# Shaping a minibinder against Serratia enterobactin synthase component D

The starting design is a helical minibinder of 63 residues that rests its first and third helices against the target, enterobactin synthase component D from Serratia. Every structure and binding effect described here is computed; none is measured.

Target sequence: MRRGAGDPRRRRRLDVETQMPAQRAEQLWSGIVNPAEQAWLRQQPLPFSLALTLTFSAKESLFKALYPQVRRYFDFLDAHIVALDPQAQTFTLALLQDLTPQCPAGRRFNGRFTLDGDNVTTFIFF

Starting binder: MSAELRQDVKFLKRIAVPAHAAAGDRSRRARLRRILARLDSGELDESEIEELFEEIKRIRAEA

A model of the two together, with the target as the first chain:
């Protein structure tokens, strides 16, 4: 397998999103997180719209990182956020579905995020 | 295109593409194909985003 200049998987492990307005977050959250996640995110020491935007971006980073390996379509609700540390600026996602033998349900993925003005950037390491 | 529109398109594609791949009948596949084509047009507003989201959810529930 050949790699070109710059690793495409690094670009695919990263996502940048503008913080959703609160009204948009209330309209769309059920397509991004399940009800247990939604309740959990509202308890975090962040506004819900920011926490939801972060979770959306984190799941996009994961999907970008995994798509070449998985080659199967999966959606936001096939993973859930299981940890979020605003001070350390880290998060953890876990799969809710078996995607491949290497990516079974329960597999965890760690990432980091940054906040810059209204922008959220997430990054997955693995 | 605006950052919000790009974000909305990503959101809807993430849920529509898997639904299209999983659709077992021709009617649901055709409806989802039209939604995907609409998303590729890049001409969406906030009310259309919500309408398309609800339509995708209805199609999935009909399975």
């Amino acid at each position: 397998m050949r790699r070109g200049a710059g690793d495409p998987r690094r670009r695919r492990r990263l996502d940048v999103e503008t913080q959703m307005p609160a009204q948009r977050a209330e309209q769309l959250w059920s397509g991004i997180v399940n009800p247990a996640e939604q309740a959990w995110l509202r308890q975090q020491p962040l506004p819900f719209s920011l926490a939801l935007t972060l979770t959306f971006s984190a799941k996009e980073s994961l999907f970008k990182a995994l798509y070449p390996q998985v080659r199967r379509y999966f959606d936001f609700l096939d993973a859930h956020i299981v940890a979020l540390d605003p001070q350390a600026q880290t998060f953890t996602l876990a799969l809710l579905q078996d995607l491949t033998p290497q990516c079974p349900a329960g597999r965890r993925f760690n990432g980091r995020f940054t906040l810059d003005g209204d922008n959220v950037t997430t990054f997955i390491f693995f | 295109m605006s950052a919000e529109l790009r974000q909305d398109v990503k959101f809807l594609k993430r849920i529509a593409v898997p639904a299209h791949a999983a659709a077992g009948d021709r009617s649901r596949r055709a409806r989802l194909r039209r939604i995907l084509a609409r998303l590729d047009s890049g001409e969406l507003d906030e009310s259309e985003i919500e309408e398309l989201f609800e339509e995708i959810k209805r199609i999935r529930a009909e399975a």

On binder helix 1, F11 sits in a hydrophobic patch formed by target L28, G31, I32, F56 and F76. Binder Q7, D8, K10 and R14 make polar contacts around it, while V17, P18 and A21 lie against the target loop carrying Y73. From helix 3, binder F53 covers target L28 and G31, and binder R60 pairs with target D75.

Each candidate carries one or more swaps in the binder and is compared with the parent, the best design so far.

## The polar start of helix 1

Would you expect D8T+R26E to destabilise the complex? No, the complex is likely stabilised. Binder D8 forms a salt bridge with target R24; T8 hydrogen-bonds to it instead, and binder E4 picks up the charge pairing. Position 26, on helix 2, has no lasting contact before or after. The fuller engagement of R24 may help, but the swaps cannot be credited separately. Both are carried forward.

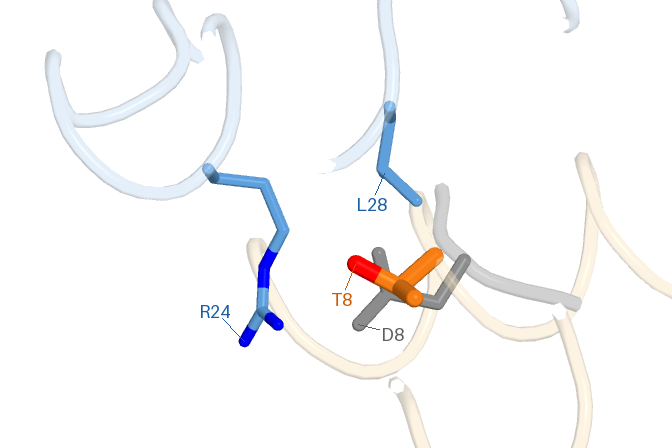
D8T is shown near target R24 and L28, with the old side chain gray, the new one orange and target residues blue. Each close-up shows one of several predicted models, with close polar atoms joined by dashes; the discussion ignores those that don't recur across predictions.

Does A3L+Q7H improve on the parent's binding? No, predicted binding declines. Binder position 3 stays clear of the target either way. Q7 hydrogen-bonds to target E17 and the backbone of T18, whereas H7 only leans on T18. Losing those bonds is a plausible cause, though two residues change. The parent stays.

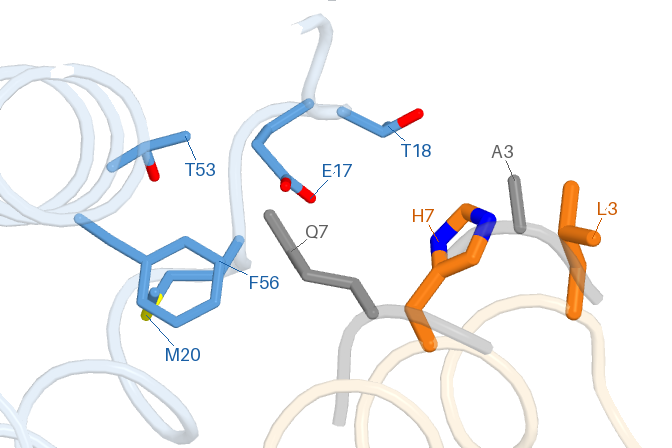
Q7H and A3L are shown with target E17, T18 and M20.

## Where helices 1 and 3 meet the target

What does R14L+R60Q do to target engagement? It probably weakens it greatly. In the parent, binder R14 lies against target F63 and F76 and hydrogen-bonds to the backbone of F74, while binder R60 pairs with target D75. Neither replacement is charged, and the candidate cannot be placed reliably on the target, so its contacts cannot tell us which loss matters.

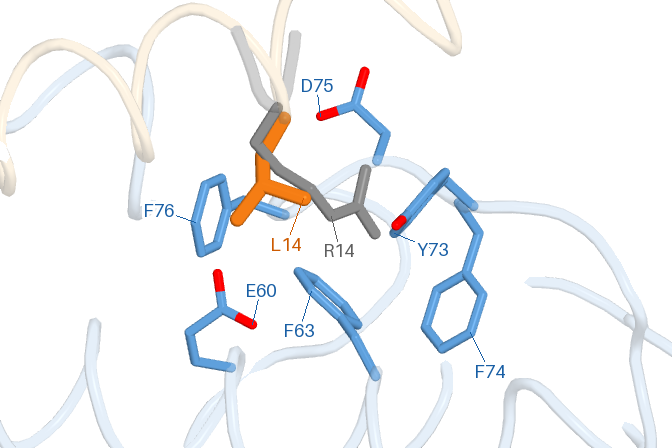
R14L is shown with target E60, F63, F74 and F76.

Is K57R deleterious to binding? No, it is predicted to be neutral. Lysine and arginine at this helix 3 position both just graze target S30, so trading one long, positive side chain for another changes little. The parent keeps K57.

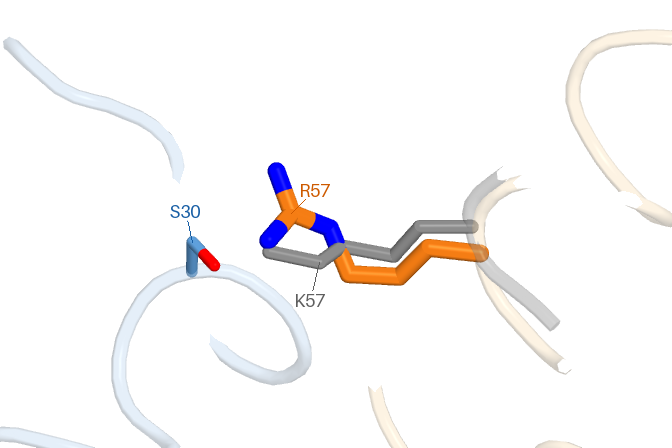
K57R is shown beside target S30.

If R14E goes into the binder, is the complex more or less stable? It is modelled as about equally stable. E14 gives up arginine's contacts with target F63, F74 and F76 and lies against F56 and E60, uncomfortably near the latter's negative charge. Nearby packing shifts, with binder L12 reaching target L28 and binder F11 trading target G31 and I32 for M20. Gains and losses may cancel, and a positive charge here seems dispensable. The swap is not kept.

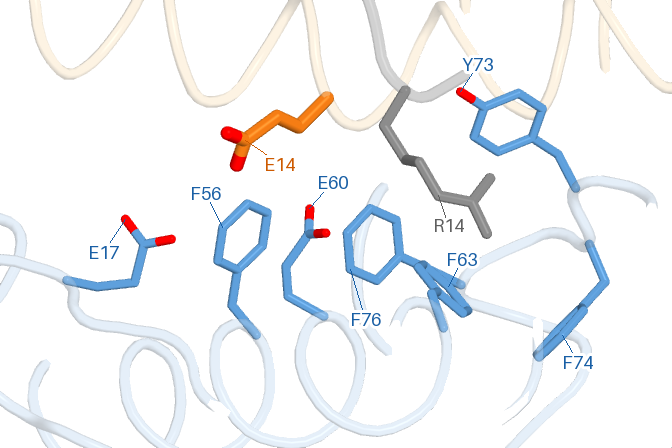
R14E is shown with target F56, E60, F63 and F76.

Would you expect Q7H alone to destabilise the complex? Yes, it likely does. This time binder H7 keeps a hydrogen bond to target E17, but again lacks the one to the T18 backbone. That shared loss suggests glutamine's flexible amide reaches the target strand in a way the rigid ring cannot.

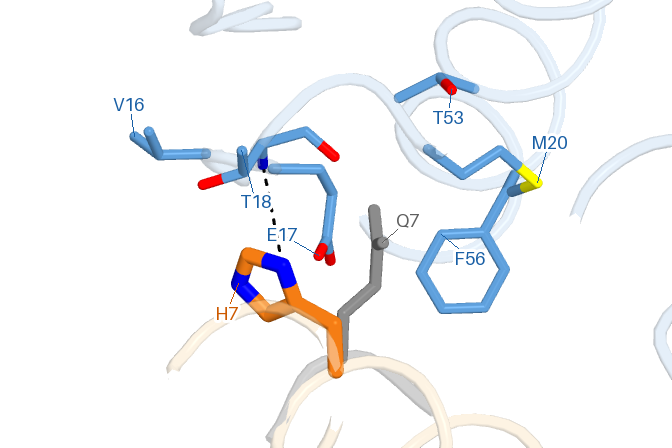
Q7H is shown with target E17, T18 and M20.

Does the F53Q version bind better than the parent? No, predicted binding falls sharply. Binder F53 lays its ring over target L28 and G31, and with glutamine no trustworthy bound arrangement emerges. Glycine has no side chain and leaves a flat stretch of helix exposed, which a nonpolar group probably covers better than an amide.

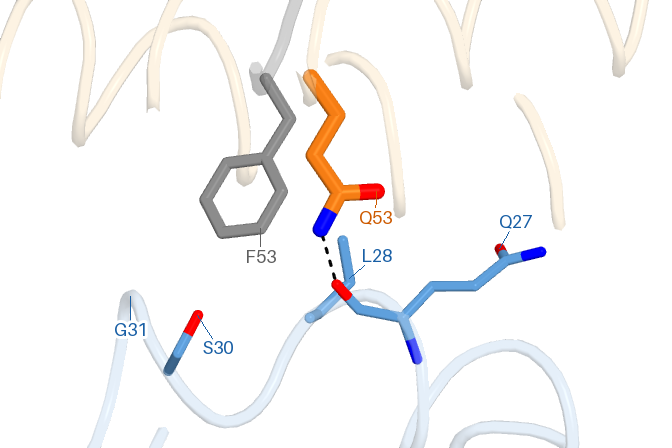
F53Q is shown with target Q27, L28 and G31.

What follows for engagement from R14Y+K57M? It is probably weaker. Binder Y14 touches target F56, E60 and F76 but loses arginine's bond to the F74 backbone, and binder M57 settles on target G31 where lysine brushed S30. The ring may be too bulky, but the contacts do not clearly explain the decline or assign it to either swap.

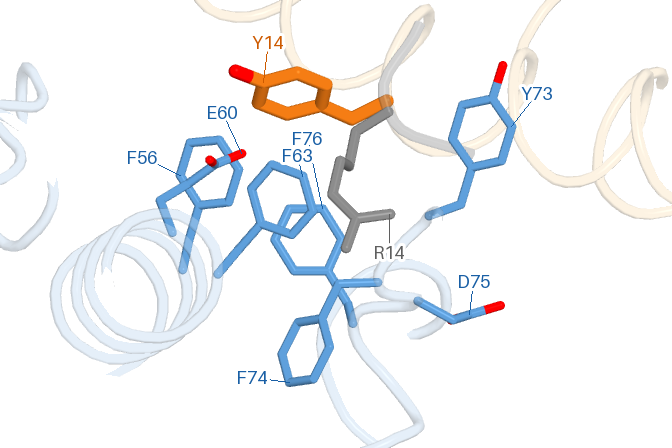
R14Y is shown with target F56, E60, F74 and F76.

## The hydrophobic patch

Is F11I deleterious to binding? No, it is predicted to be highly advantageous. Binder I11 retains target L28, I32 and F56, gives up G31 and F76, and adds M20. Its neighbours also engage: binder K10 reaches target F56, and binder I15 reaches target G31. The compact, branched side chain may let the whole helix seat more snugly. This candidate becomes the parent.

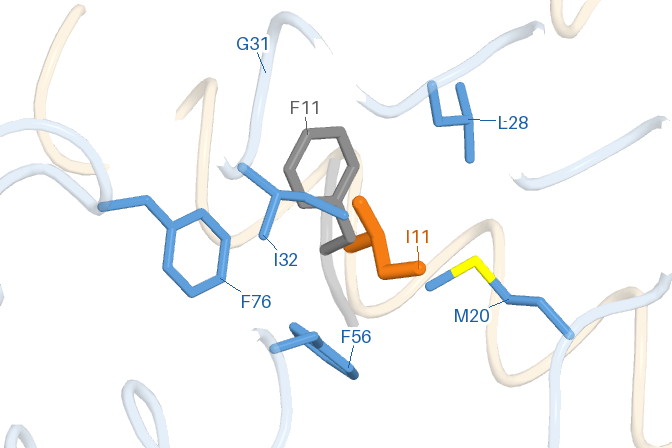
F11I is shown among target M20, L28, I32 and F56.

With E46M+F53H, is the complex more or less stable? It is computed to be less stable. On helix 3, M46 replaces a salt bridge to target R24 with simple packing. Binder H53 touches only target L28, where phenylalanine in this parent also covers Q27 and G31. Either the lost charge pair or the smaller, more polar ring could be responsible.

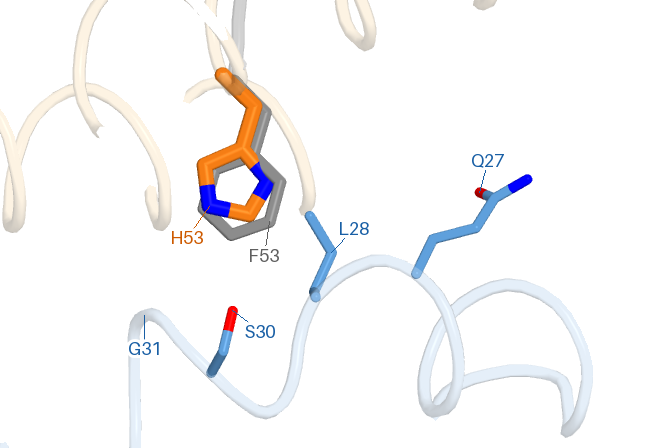
F53H is shown with target Q27, L28 and G31.

Would you expect I11M+F53K to destabilise the complex? Yes, and likely by a wide margin. Binder M11 loses target M20 and touches the same residues as the original phenylalanine, while binder I15 comes off target G31. Binder K53 makes no sustained contact, abandoning target Q27, L28 and G31. That echoes F53Q, though methionine may share the blame. The parent stands.

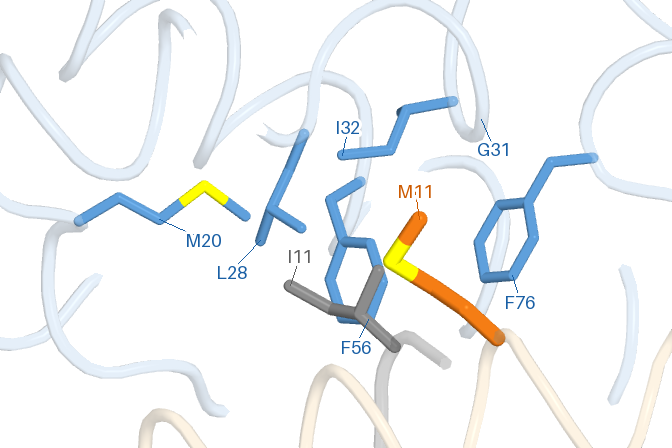
I11M is shown among target M20, L28, G31, I32, F56 and F76.

## Around the rim and the Y73 loop

Does A19V+A21N improve binding over the parent? Yes, predicted binding improves. Neither binder alanine holds a contact in the parent, and V19 and N21 only skim target D75 and Y73, respectively. Farther away, binder R60 gains a hydrogen bond to the target G31 backbone and packs against L77, while binder Q7 loses its bond to target E17 and binder K10 leaves target F56. The benefit may come indirectly, from a small shift in seating. Both swaps are carried forward.

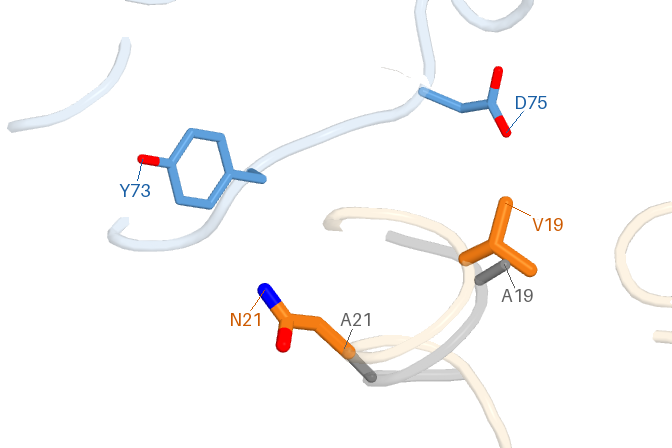
A21N and A19V are shown with target Y73 and D75.

What is the consequence of E4Y for engagement? It is probably weaker. Binder Y4 still rests on target P21 but cannot reproduce glutamate's salt bridge with R24. Binder R60 also loses its newly gained contacts with target G31 and L77. An acid appears to suit this spot beside the target arginine.

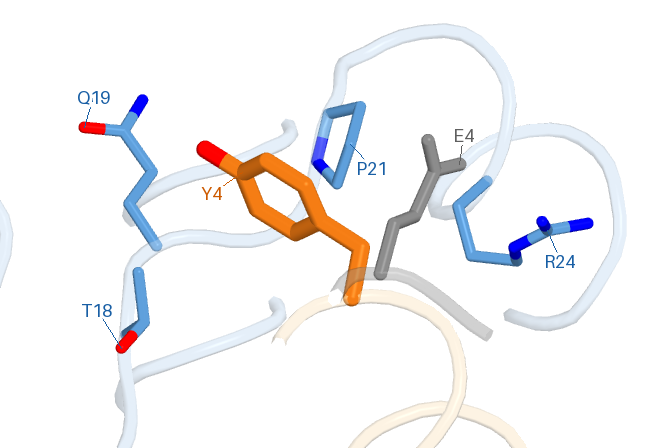
E4Y is shown with target P21 and R24.

Is V17R deleterious to binding? No, the modelled effect is neutral. Binder R17 keeps valine's contact with target Y73, adds F63 and forms a salt bridge with E60, while binder R60 slips off target L77. The cost of ordering a long side chain and stripping water from its charge may offset the gains. Valine stays.

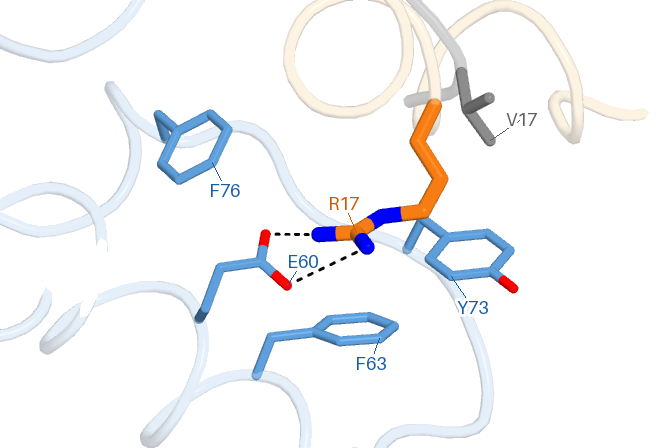
V17R is shown with target E60, F63 and Y73.

## Side chains along the binding face

Does F53L leave the complex more or less stable? It is predicted to be about equally stable. Binder L53 holds target L28 but not G31, and binder L12 also comes to rest on L28. Binder E50 goes from hydrogen-bonding target Q27 to merely touching it. Set beside the polar replacements, this suggests position 53 needs hydrophobic character more than an aromatic ring. The parent keeps F53.

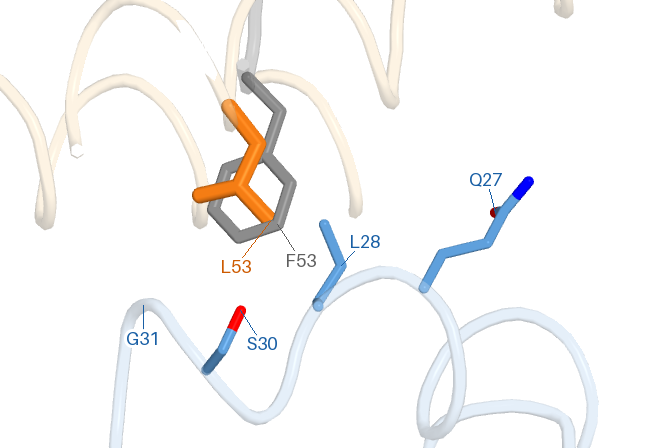
F53L is shown with target Q27, L28 and G31.

Would you expect R14A to destabilise the complex? No, the complex is likely stabilised. In this parent, binder R14 touches target F76 and forms a salt bridge with E60. A14 surrenders that bridge but nestles against F56 and F76, and binder Q7 gains contact with target M20. A small, helix-favoring residue may fit the aromatic surface more easily. Glutamate was tolerated, and leucine and tyrosine appeared only alongside other swaps, so size remains a tentative explanation. This candidate becomes the parent.

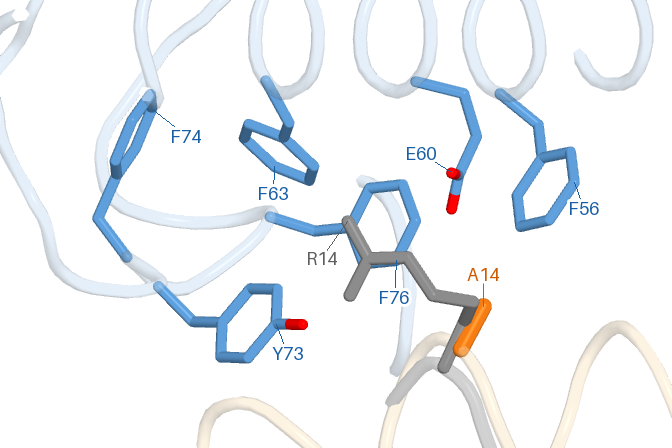
R14A is shown with target F56, E60 and F76.

Does E50S bind better than the parent? No, predicted binding is on a par. Binder E50 hydrogen-bonds to target Q27, which the shorter serine scarcely reaches, and binder R60 loses its packing on target G31. The bond to Q27 seems to add little, perhaps because water can replace it. The swap is not kept.

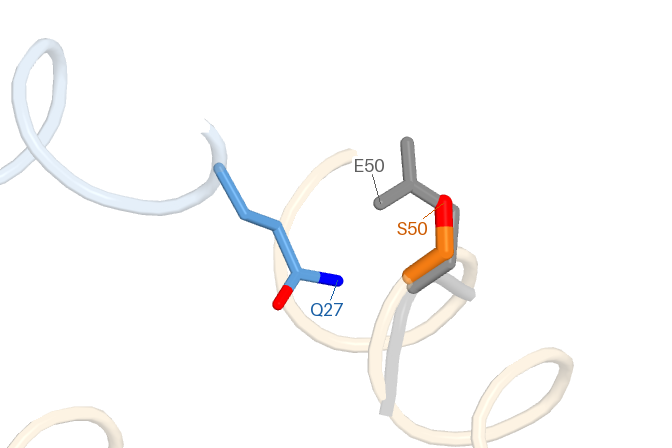
E50S is shown beside target Q27.

What does N21A mean for engagement? Probably no change. Both side chains only brush target Y73. Asparagine thus seems unnecessary here, hinting that V19 mattered more in the earlier pair, although that swap is never tested alone. The parent keeps N21.

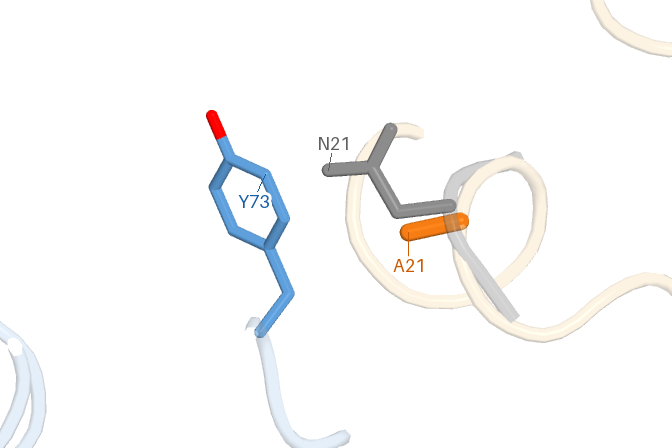
N21A is shown beside target Y73.

## What this target asks of a binder

The best design carries D8T+F11I+R14A+A19V+A21N+R26E. It is predicted to bind far better than the start, with a confidently modelled interface.

Final binder: MSAELRQTVKILKAIAVPVHNAAGDESRRARLRRILARLDSGELDESEIEELFEEIKRIRAEA

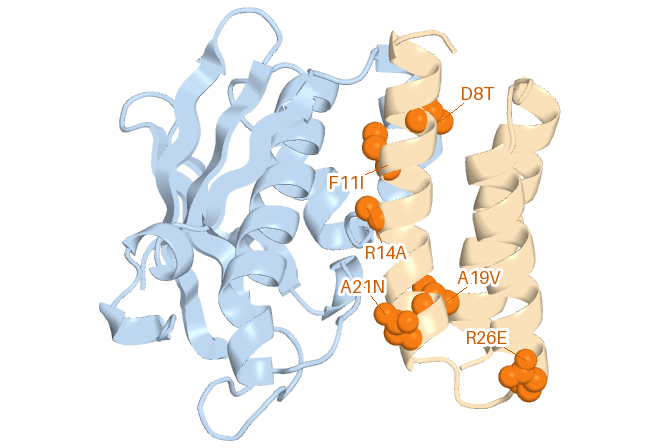
The whole final complex is shown with the target pale blue, the binder pale orange and side chains that differ from the start as orange spheres.

The predictions favor a closely fitted hydrophobic centre: isoleucine at binder position 11 against target M20, L28 and F56, alanine at 14 against target F56 and F76, and phenylalanine or leucine at 53 over target L28. Binder I15, V17 and P18 extend this surface toward the target's Y73 loop.

Around that centre, they favor glutamine at binder position 7 for the target T18 backbone and glutamate at 4 for target R24, which binder T8 and E46 also engage. Binder R60, paired with target D75 and bonded to the S30 and G31 backbone, looks worth retaining, though it is never changed alone. Binder positions 17, 21, 50 and 57 each tolerate the single swap tried.

The models argue against polar or charged residues at binder position 53, histidine at 7, tyrosine at 4 and a return to phenylalanine at 11. They also give little reason to chase a salt bridge with target E60: adding one brings no predicted gain, and the best design does without it.